User: Which surface does this 94-residue minibinder cover on its target, a DUF3022 domain-containing protein from Paraburkholderia?

Target: MSDIDLGQRVEEIEHALSNLFDSPKNPAVSSYDEESAFYIQVSWVVESHRDTTLDSRCVVTIRFTPAQIQRYAQTDTAKRLVIRERLCDKVREQVSAQQSAPSTSDDCATEFTVDDALLDVTDPPY

Starting binder: MKELEKLIKLVEKILKELNVKPIAIKARYRVRKVNGEAILYALIVIEVEKEKDAKKIMKKFKKIRKKYKLRGKLHLMYYVKDGIYIVDVKLRVN

Folding the sequences together gives this model.
Amino acid sequence: MSDIDLGQRVEEIEHALSNLFDSPKNPAVSSYDEESAFYIQVSWVVESHRDTTLDSRCVVTIRFTPAQIQRYAQTDTAKRLVIRERLCDKVREQVSAQQSAPSTSDDCATEFTVDDALLDVTDPPY
Amino acid sequence: MKELEKLIKLVEKILKELNVKPIAIKARYRVRKVNGEAILYALIVIEVEKEKDAKKIMKKFKKIRKKYKLRGKLHLMYYVKDGIYIVDVKLRVN
């Protein structure tokens, strides 16, 4: 793929992550680049209040290097699907760990850095 | 006190520029203790009906955060509850 639309490839990841939870959590997903890293953020409400400023909320932030995003974007369609499934599995693990841990007051926030091994998808035999 | 009022005015200006009509704008100072140190945040909550409007607000504030190098001070997220999109604009003021 010689003309890669990086925005379109990021949207693939965001879409997969937006479907992580069964209702009613309905996570929000956004992305941004800052300080020479690329981030995808998945966020949701944990405890809802009538006054929204008092809500308890959680966020998982996924950190990519620029090279990792480029590598994903240049990877073929079948392998990109596997990578997205792995990313979703990693986020589910983080969410499960957060839900099991004692809540500290306002924020439930974690960040994990994408391991190059997550991007290593071997060709299927045959 | 003045920081929250200034942030509200900025939010209102941005919503007007984006032609976004919020359901509500709510504001509060929040305190978080980290290692015995109190951190004070000005929090603005913007409630909108459409996800695309929440994303417009997020995108605009992410540009502001990047331009003024406010990572670590300006925290942004959005989430959904009861069919409404909630955008958090949270600024460390101390």

Reply: It covers several target strands, including Tyr32, Glu34, Ser43 and Arg57, along with the short helix from Thr52 to Leu54 and the acidic loop around Asp106 and Asp107. All structures here are computed rather than measured, so every effect on binding is a prediction.

User: What does V31I/A38K do in the first round?

Reply: Predicted binding is stronger, and both mutations enter the parent sequence. On the binder's first strand, Ile31 only grazes target Asp106, as valine did. Position 38, on its second strand, has no lasting target contact as alanine or lysine. The contacts do not explain the gain.

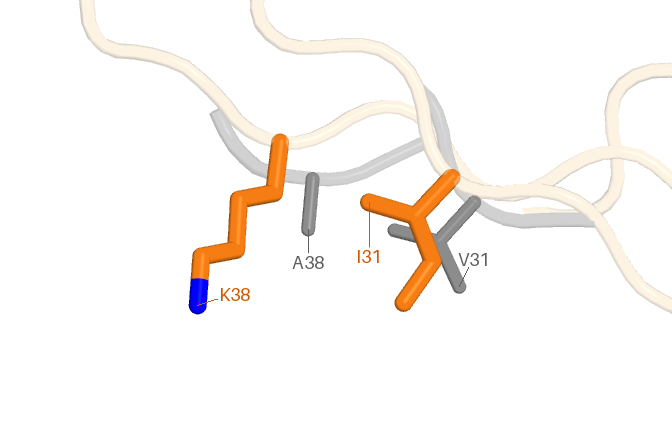
V31I/A38K, with old side chains gray and new ones orange; target residues, blue in close-ups, are too distant to be drawn here. The close-ups each come from a single predicted structure, whose polar contacts are dashed; the description keeps to bonds found in a majority of the models.

User: What about E47R/L76F?

Reply: This variant is far less likely to bind, by the model. Binder Glu47 hydrogen-bonds to target Thr52, and the backbone of binder Leu76 to target Gln41. After the mutations, no reliable binding arrangement emerges. The reversed charge, the bulkier ring or both could be responsible.

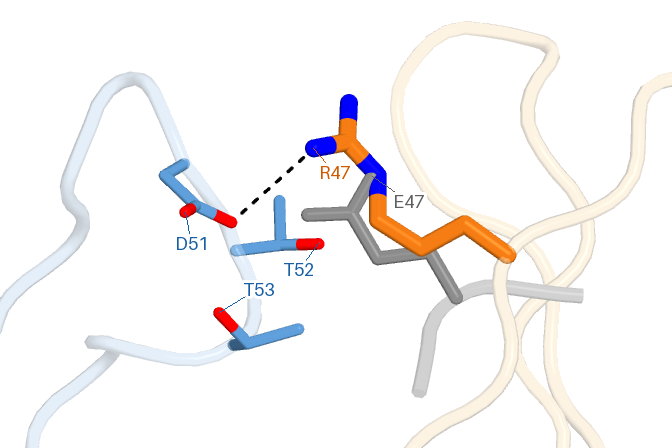
E47R beside target Asp51, Thr52 and Thr53.

User: How does Y78H fare?

Reply: The modelled interface deteriorates. Tyr78, on the binder's third strand, rests against target Ala28 and hydrogen-bonds to the backbone of target Val29, while its own backbone bonds to target Ser43. Histidine only brushes Ala28 and Val29, suggesting that the smaller ring cannot span this patch. The salt bridge from binder Arg28 to target Asp51 also disappears.

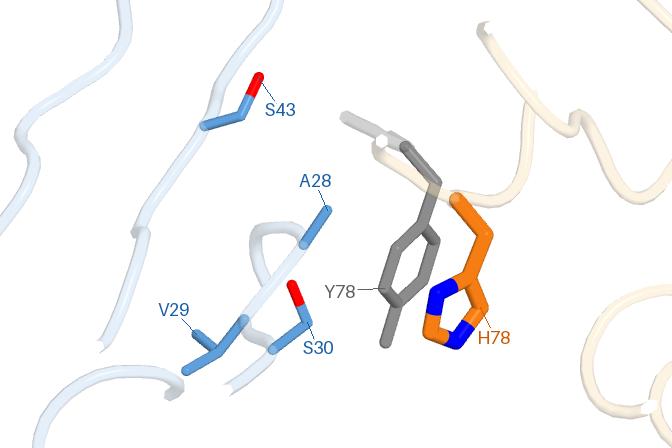
Y78H with target Ala28, Val29, Ser30 and Ser43.

User: And R71M?

Reply: It is expected to be a weaker binder. Arg71, in a binder loop, forms a salt bridge with target Glu34 and a hydrogen bond with target Tyr39. Methionine gives these up and lies against target Tyr32, and binder Arg65 loses its own bridge to Glu34. A neutral side chain seems a poor substitute beside this acidic patch.

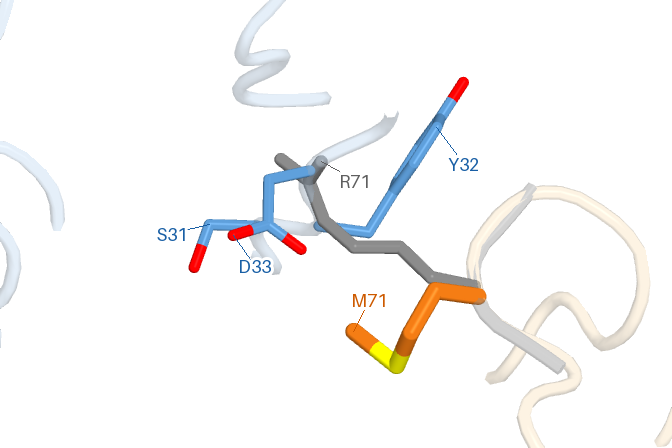
R71M near target Ser31, Tyr32 and Asp33, with the old binder laid onto the new pose.

User: What happens with K81L?

Reply: Predicted binding is much weaker. Lys81, on the binder's third strand, pairs with target Asp55 and hydrogen-bonds to target Ser48 and the His49 backbone. Leucine offers neither a charge nor a side-chain hydrogen-bond donor, which probably explains why the variant finds no convincing position on the target.

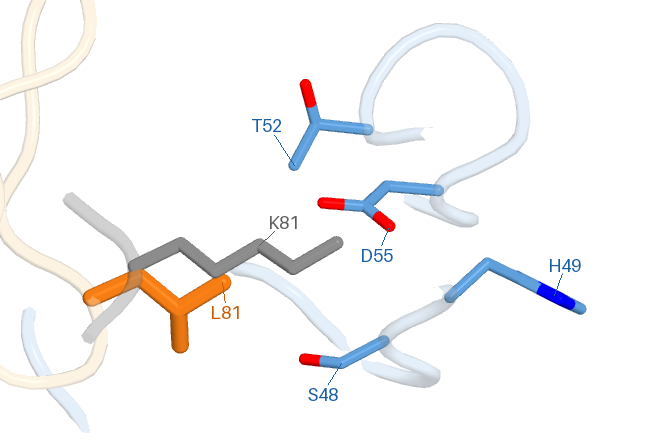
K81L among target Ser48, His49, Thr52 and Asp55.

User: What comes of Y78L/I86V?

Reply: The modelled interface deteriorates sharply, leaving the binder's placement uncertain. Leucine removes the ring and hydroxyl that meet target Ala28 and Val29, while valine shortens binder Ile86, a fourth-strand residue touching target Thr52. Losing tyrosine is a plausible cause given Y78H, but this round cannot separate the mutations.

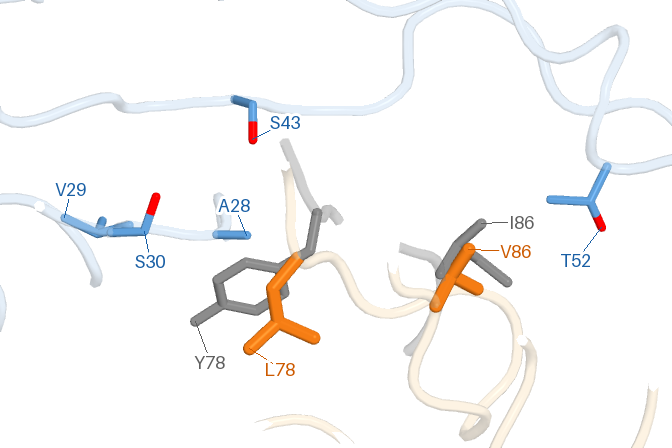
Y78L/I86V with target Ala28, Val29, Ser30, Ser43 and Thr52.

User: How about K26M/K62L?

Reply: A much weaker binder is expected. Lys26, on the binder's first strand, skims target Arg50 through Thr53, whereas methionine settles against target Leu54. In the binder's second helix, Leu62 keeps lysine's contact with target Tyr32 but loses its hydrogen bonds to target Ser30 and the Ser31 backbone. The binder shifts, and its Arg28 lets go of target Asp51 and Thr53. New contacts, such as binder Met58 against Tyr32, apparently fail to compensate.

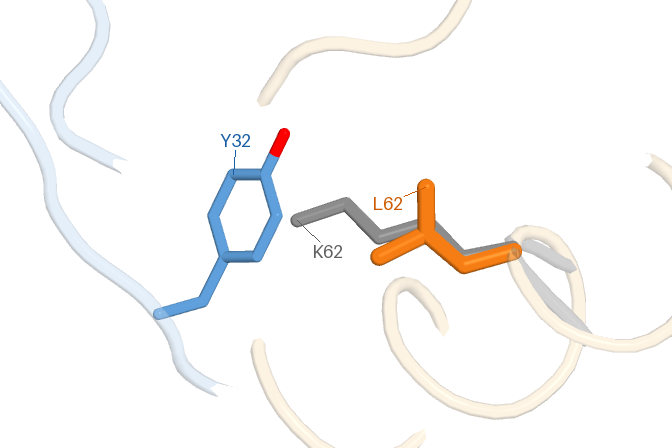
K62L beside target Tyr32, with the old binder laid onto the new pose.

User: What does V45Y/K90I do?

Reply: By the model, binding becomes far less likely, and no dependable complex forms. Val45, on the binder's second strand, sits against target Thr52 and Thr53, where tyrosine may be too large. Binder Lys90, on the fourth strand, has no persistent target contact in the parent sequence at this stage, though its replacement could still contribute.

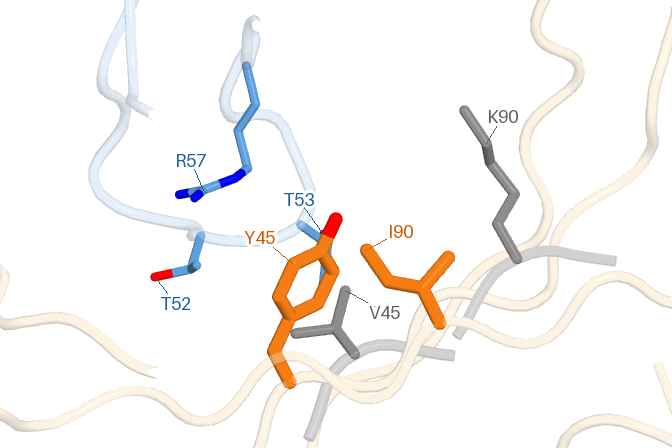
V45Y/K90I with target Thr52, Thr53 and Arg57.

User: And R32L/K62L?

Reply: The modelled interface improves, so both mutations join the parent sequence. Leu32, on the binder's first strand, touches target Asp106 as arginine did. Binder Leu62 again keeps target Tyr32 and sheds lysine's hydrogen bonds. Elsewhere, binder Arg30 gains packing and a hydrogen bond with target Leu54, and binder Arg65 bonds to Tyr32, although binder Arg71 loses its bond to target Tyr39. The benefit may therefore be indirect, and neither mutation can take sole credit. K62L is evidently acceptable in this pairing, casting some suspicion on the earlier K26M.

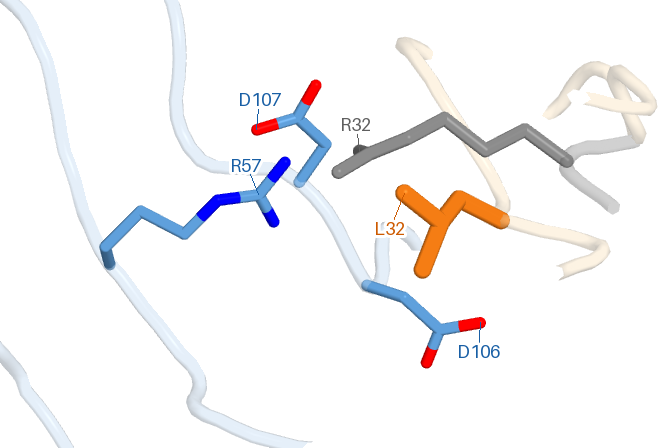
R32L near target Arg57, Asp106 and Asp107.

User: What is the effect of R30H/R65I?

Reply: Predicted binding is far weaker. Arg30 reaches from the binder's first strand to hydrogen-bond with the target backbone from Thr53 to Asp55. Arg65, in the binder's second helix, bonds to target Tyr32 and pairs with target Glu34. Neither replacement holds a target contact, presumably for lack of arginine's reach and charge.

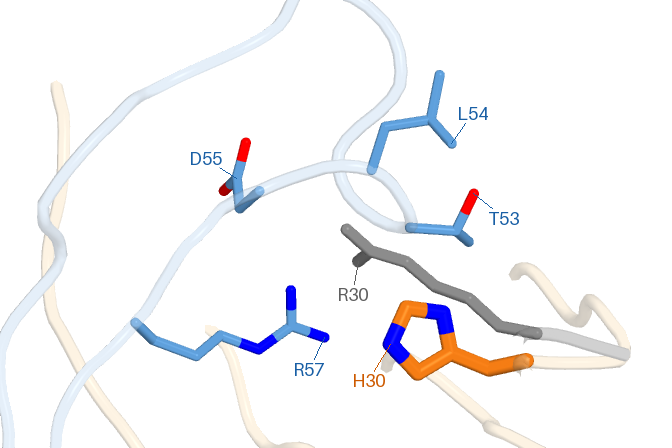
R30H with target Thr53, Leu54, Asp55 and Arg57.

User: How does E47W/R71K compare?

Reply: It is much less likely to bind, by the model, which cannot place it with confidence. Tryptophan puts a large ring where binder Glu47 bonds to target Thr52. Lysine keeps the charge of binder Arg71, which now bridges target Glu34 and Glu111, but lacks its broad, forked tip. Either change could be costly.

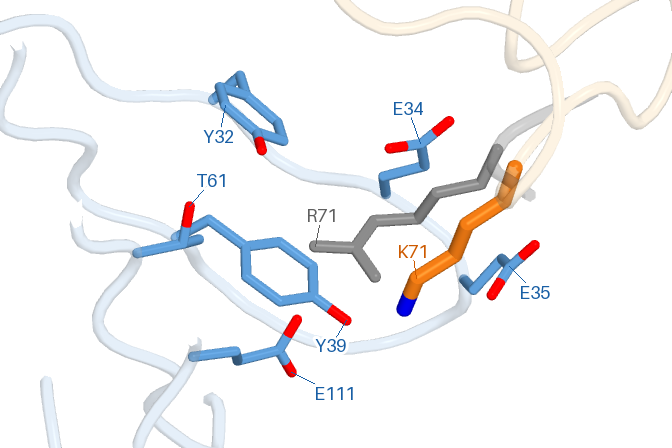
R71K near target Glu34, Glu35, Tyr39 and Glu111, with the variant laid onto the earlier design's pose.

User: What about K33Y/M77K?

Reply: The modelled interface deteriorates severely, with no well-defined docking. Binder Lys33 bonds backbone to backbone with target Asp107, which tyrosine could in principle also do. Met77, on the binder's third strand, lies against target Ser43 and Arg57. Lysine there may be repelled by the arginine, although that mutation is not tested alone.

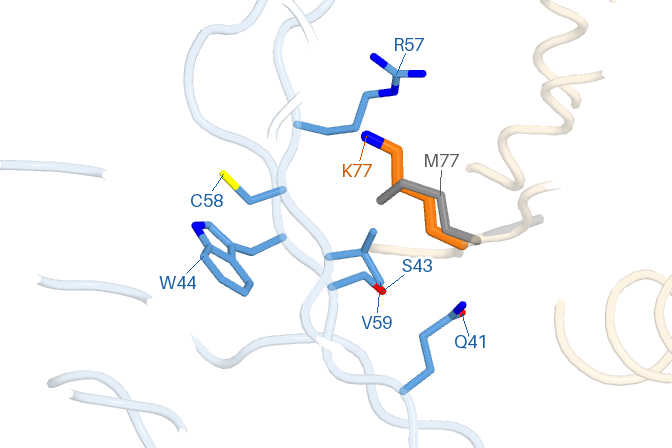
M77K near target Ser43, Arg57 and Val59, with the variant laid onto the earlier design's pose.

User: And R71V/K90Q?

Reply: This is expected to be a far weaker binder, and its position on the target is unresolved. The mutations remove the charges that link binder Arg71 to target Glu34 and Glu111 and, in the current parent sequence, binder Lys90 to target Asp107. R71M suggests that losing the arginine accounts for at least part of the decline.

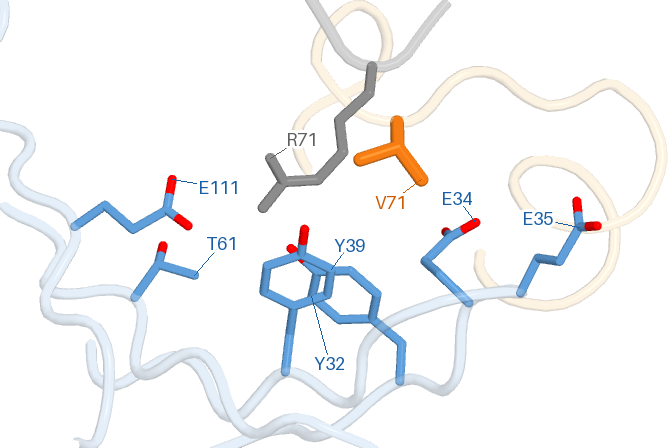
R71V with target Tyr32, Glu34, Glu35, Tyr39 and Glu111.

User: What does K33E/E47Y give?

Reply: Much weaker predicted binding, with no trustworthy arrangement of the chains. Glutamate at binder position 33 brings negative charge toward the target's acidic loop, and tyrosine replaces the binder carboxylate that bonds to target Thr52. Each Glu47 replacement so far fares badly, but always alongside another mutation, so its importance remains an inference.

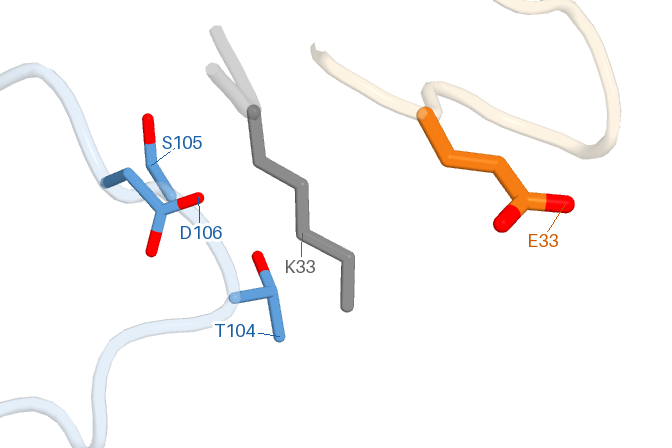
K33E near target Thr104, Ser105 and Asp106, with the variant laid onto the earlier design's pose.

User: How does K90E turn out?

Reply: The model makes it less likely to bind. Binder position 90 trades a salt bridge with target Asp107 for one with target Arg57. Meanwhile, binder Arg30 loses its bonds to the target backbone at Thr53 and Leu54, and binder Arg28 loses its bridge to target Asp51. Those losses may outweigh the new pairing.

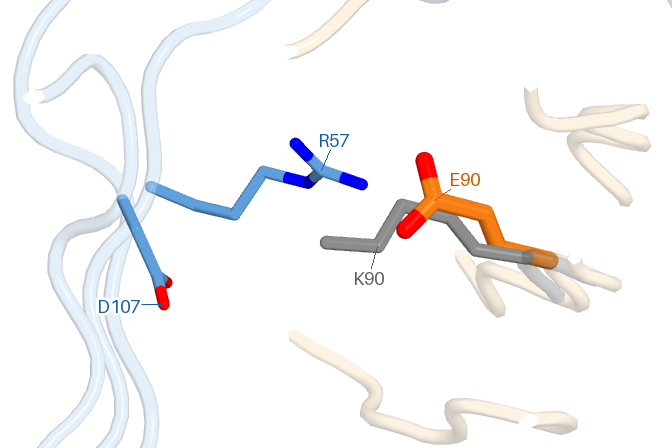
K90E with target Arg57 and Asp107.

User: And K90F at the same position?

Reply: Predicted binding is about the same, so the parent sequence stays. The ring lies against target Arg57 and Asp107 in place of lysine's salt bridge. Binder Arg30 now pairs with Asp107 but loses its bonds to target Thr53 and Leu54. The exchanges seem to balance, so position 90 need not be positive.

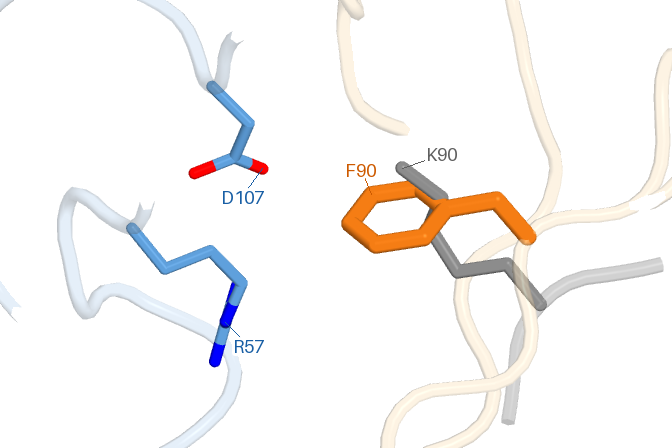
K90F beside target Arg57 and Asp107.

User: What about K66R/K90F?

Reply: The modelled interface holds roughly level, and neither mutation is kept. Lys66, in the binder's second helix, only grazes target Asp33 and Glu34, whereas arginine hydrogen-bonds to the Asp33 backbone. Binder Phe90 sits as in the previous round, so the added bond brings no evident benefit.

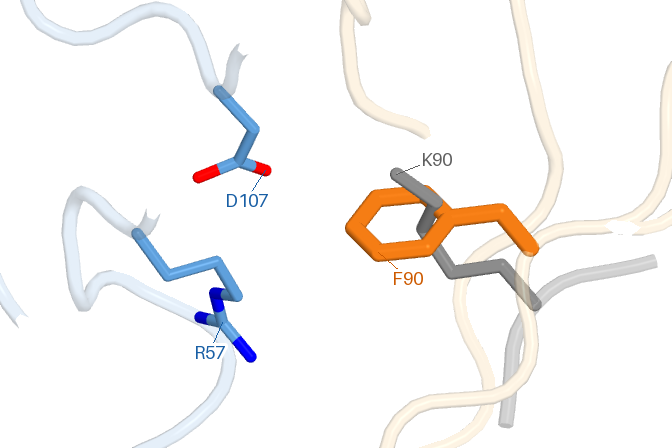
K90F, from K66R/K90F, with target Arg57 and Asp107.

User: What does K66R do alone?

Reply: It is expected to bind about as well as the parent sequence, which is retained. Here arginine merely brushes target Asp33 and Glu34, like lysine, consistent with a conservative swap at a loosely engaged position.

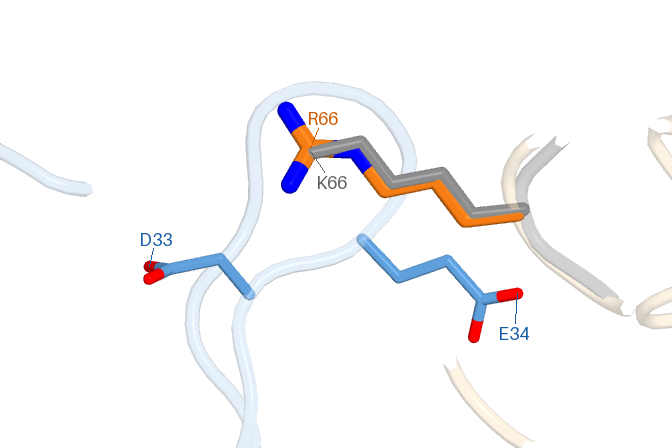
K66R near target Asp33 and Glu34.

User: How does V45A fare?

Reply: It is expected to be a stronger binder and becomes the parent sequence. Binder Val45 touches target Thr52 and Thr53, while alanine touches only Thr52. The contacts alone do not explain the gain. A smaller side chain may let the target's short helix sit more comfortably, which would also fit the result for V45Y/K90I.

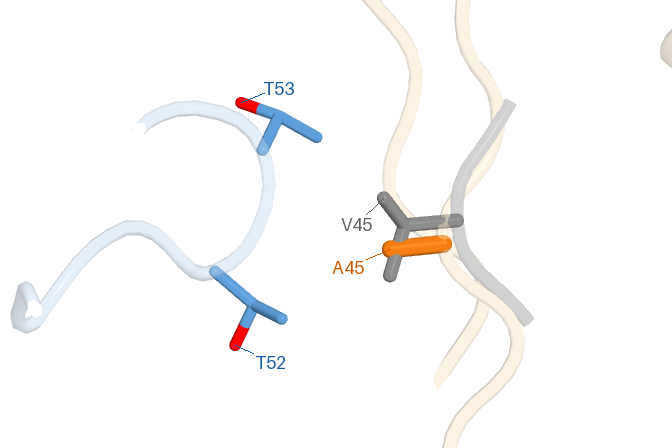
V45A beside target Thr52 and Thr53.

User: Which design is best overall?

Reply: The one carrying V31I/R32L/A38K/V45A/K62L. Its predicted binding is far stronger than the starting binder's, and its interface is modelled with confidence.

Final binder: MKELEKLIKLVEKILKELNVKPIAIKARYRILKVNGEKILYALIAIEVEKEKDAKKIMKKFLKIRKKYKLRGKLHLMYYVKDGIYIVDVKLRVN

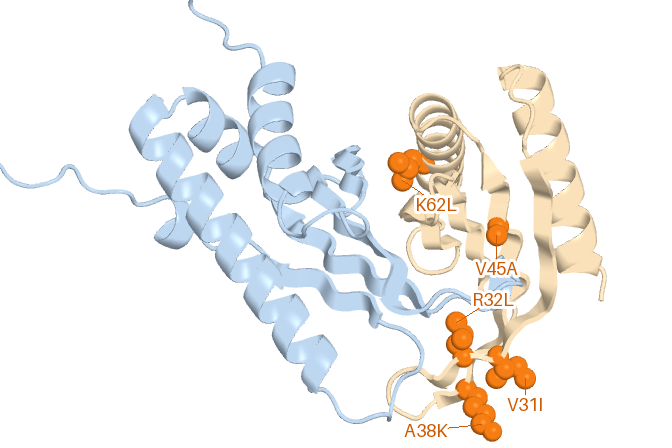
The whole final complex, with the target pale blue, the binder pale orange and side chains that differ from the start as orange spheres.

User: What does this target want from a binder?

Reply: The predictions favor long, positive side chains that reach the target's acids and backbone oxygens. Single mutations support binder Arg71 at target Glu34 and Glu111, and binder Lys81 at target Asp55 and His49. They also support binder Tyr78 over target Ala28 and a small residue at binder position 45, facing target Thr52.

Less direct evidence favors binder Arg28, Arg30 and Glu47 around the target's short helix, binder Arg65 at target Tyr32 and Glu34, and neutral Met77 on the binder beside target Arg57. Binder Tyr79 and Asp88 also engage Arg57 but are untested. Leucines at binder positions 32 and 62 are favored as a pair, while position 66 accepts lysine or arginine and position 90 lysine or phenylalanine.

The predictions argue against removing the charge at binder positions 71 or 81, shrinking Tyr78 and placing glutamate at 90. More tentatively, they disfavor bulk at 45 or 47 and a positive charge at 77. A new contact is best weighed against what its neighbors lose.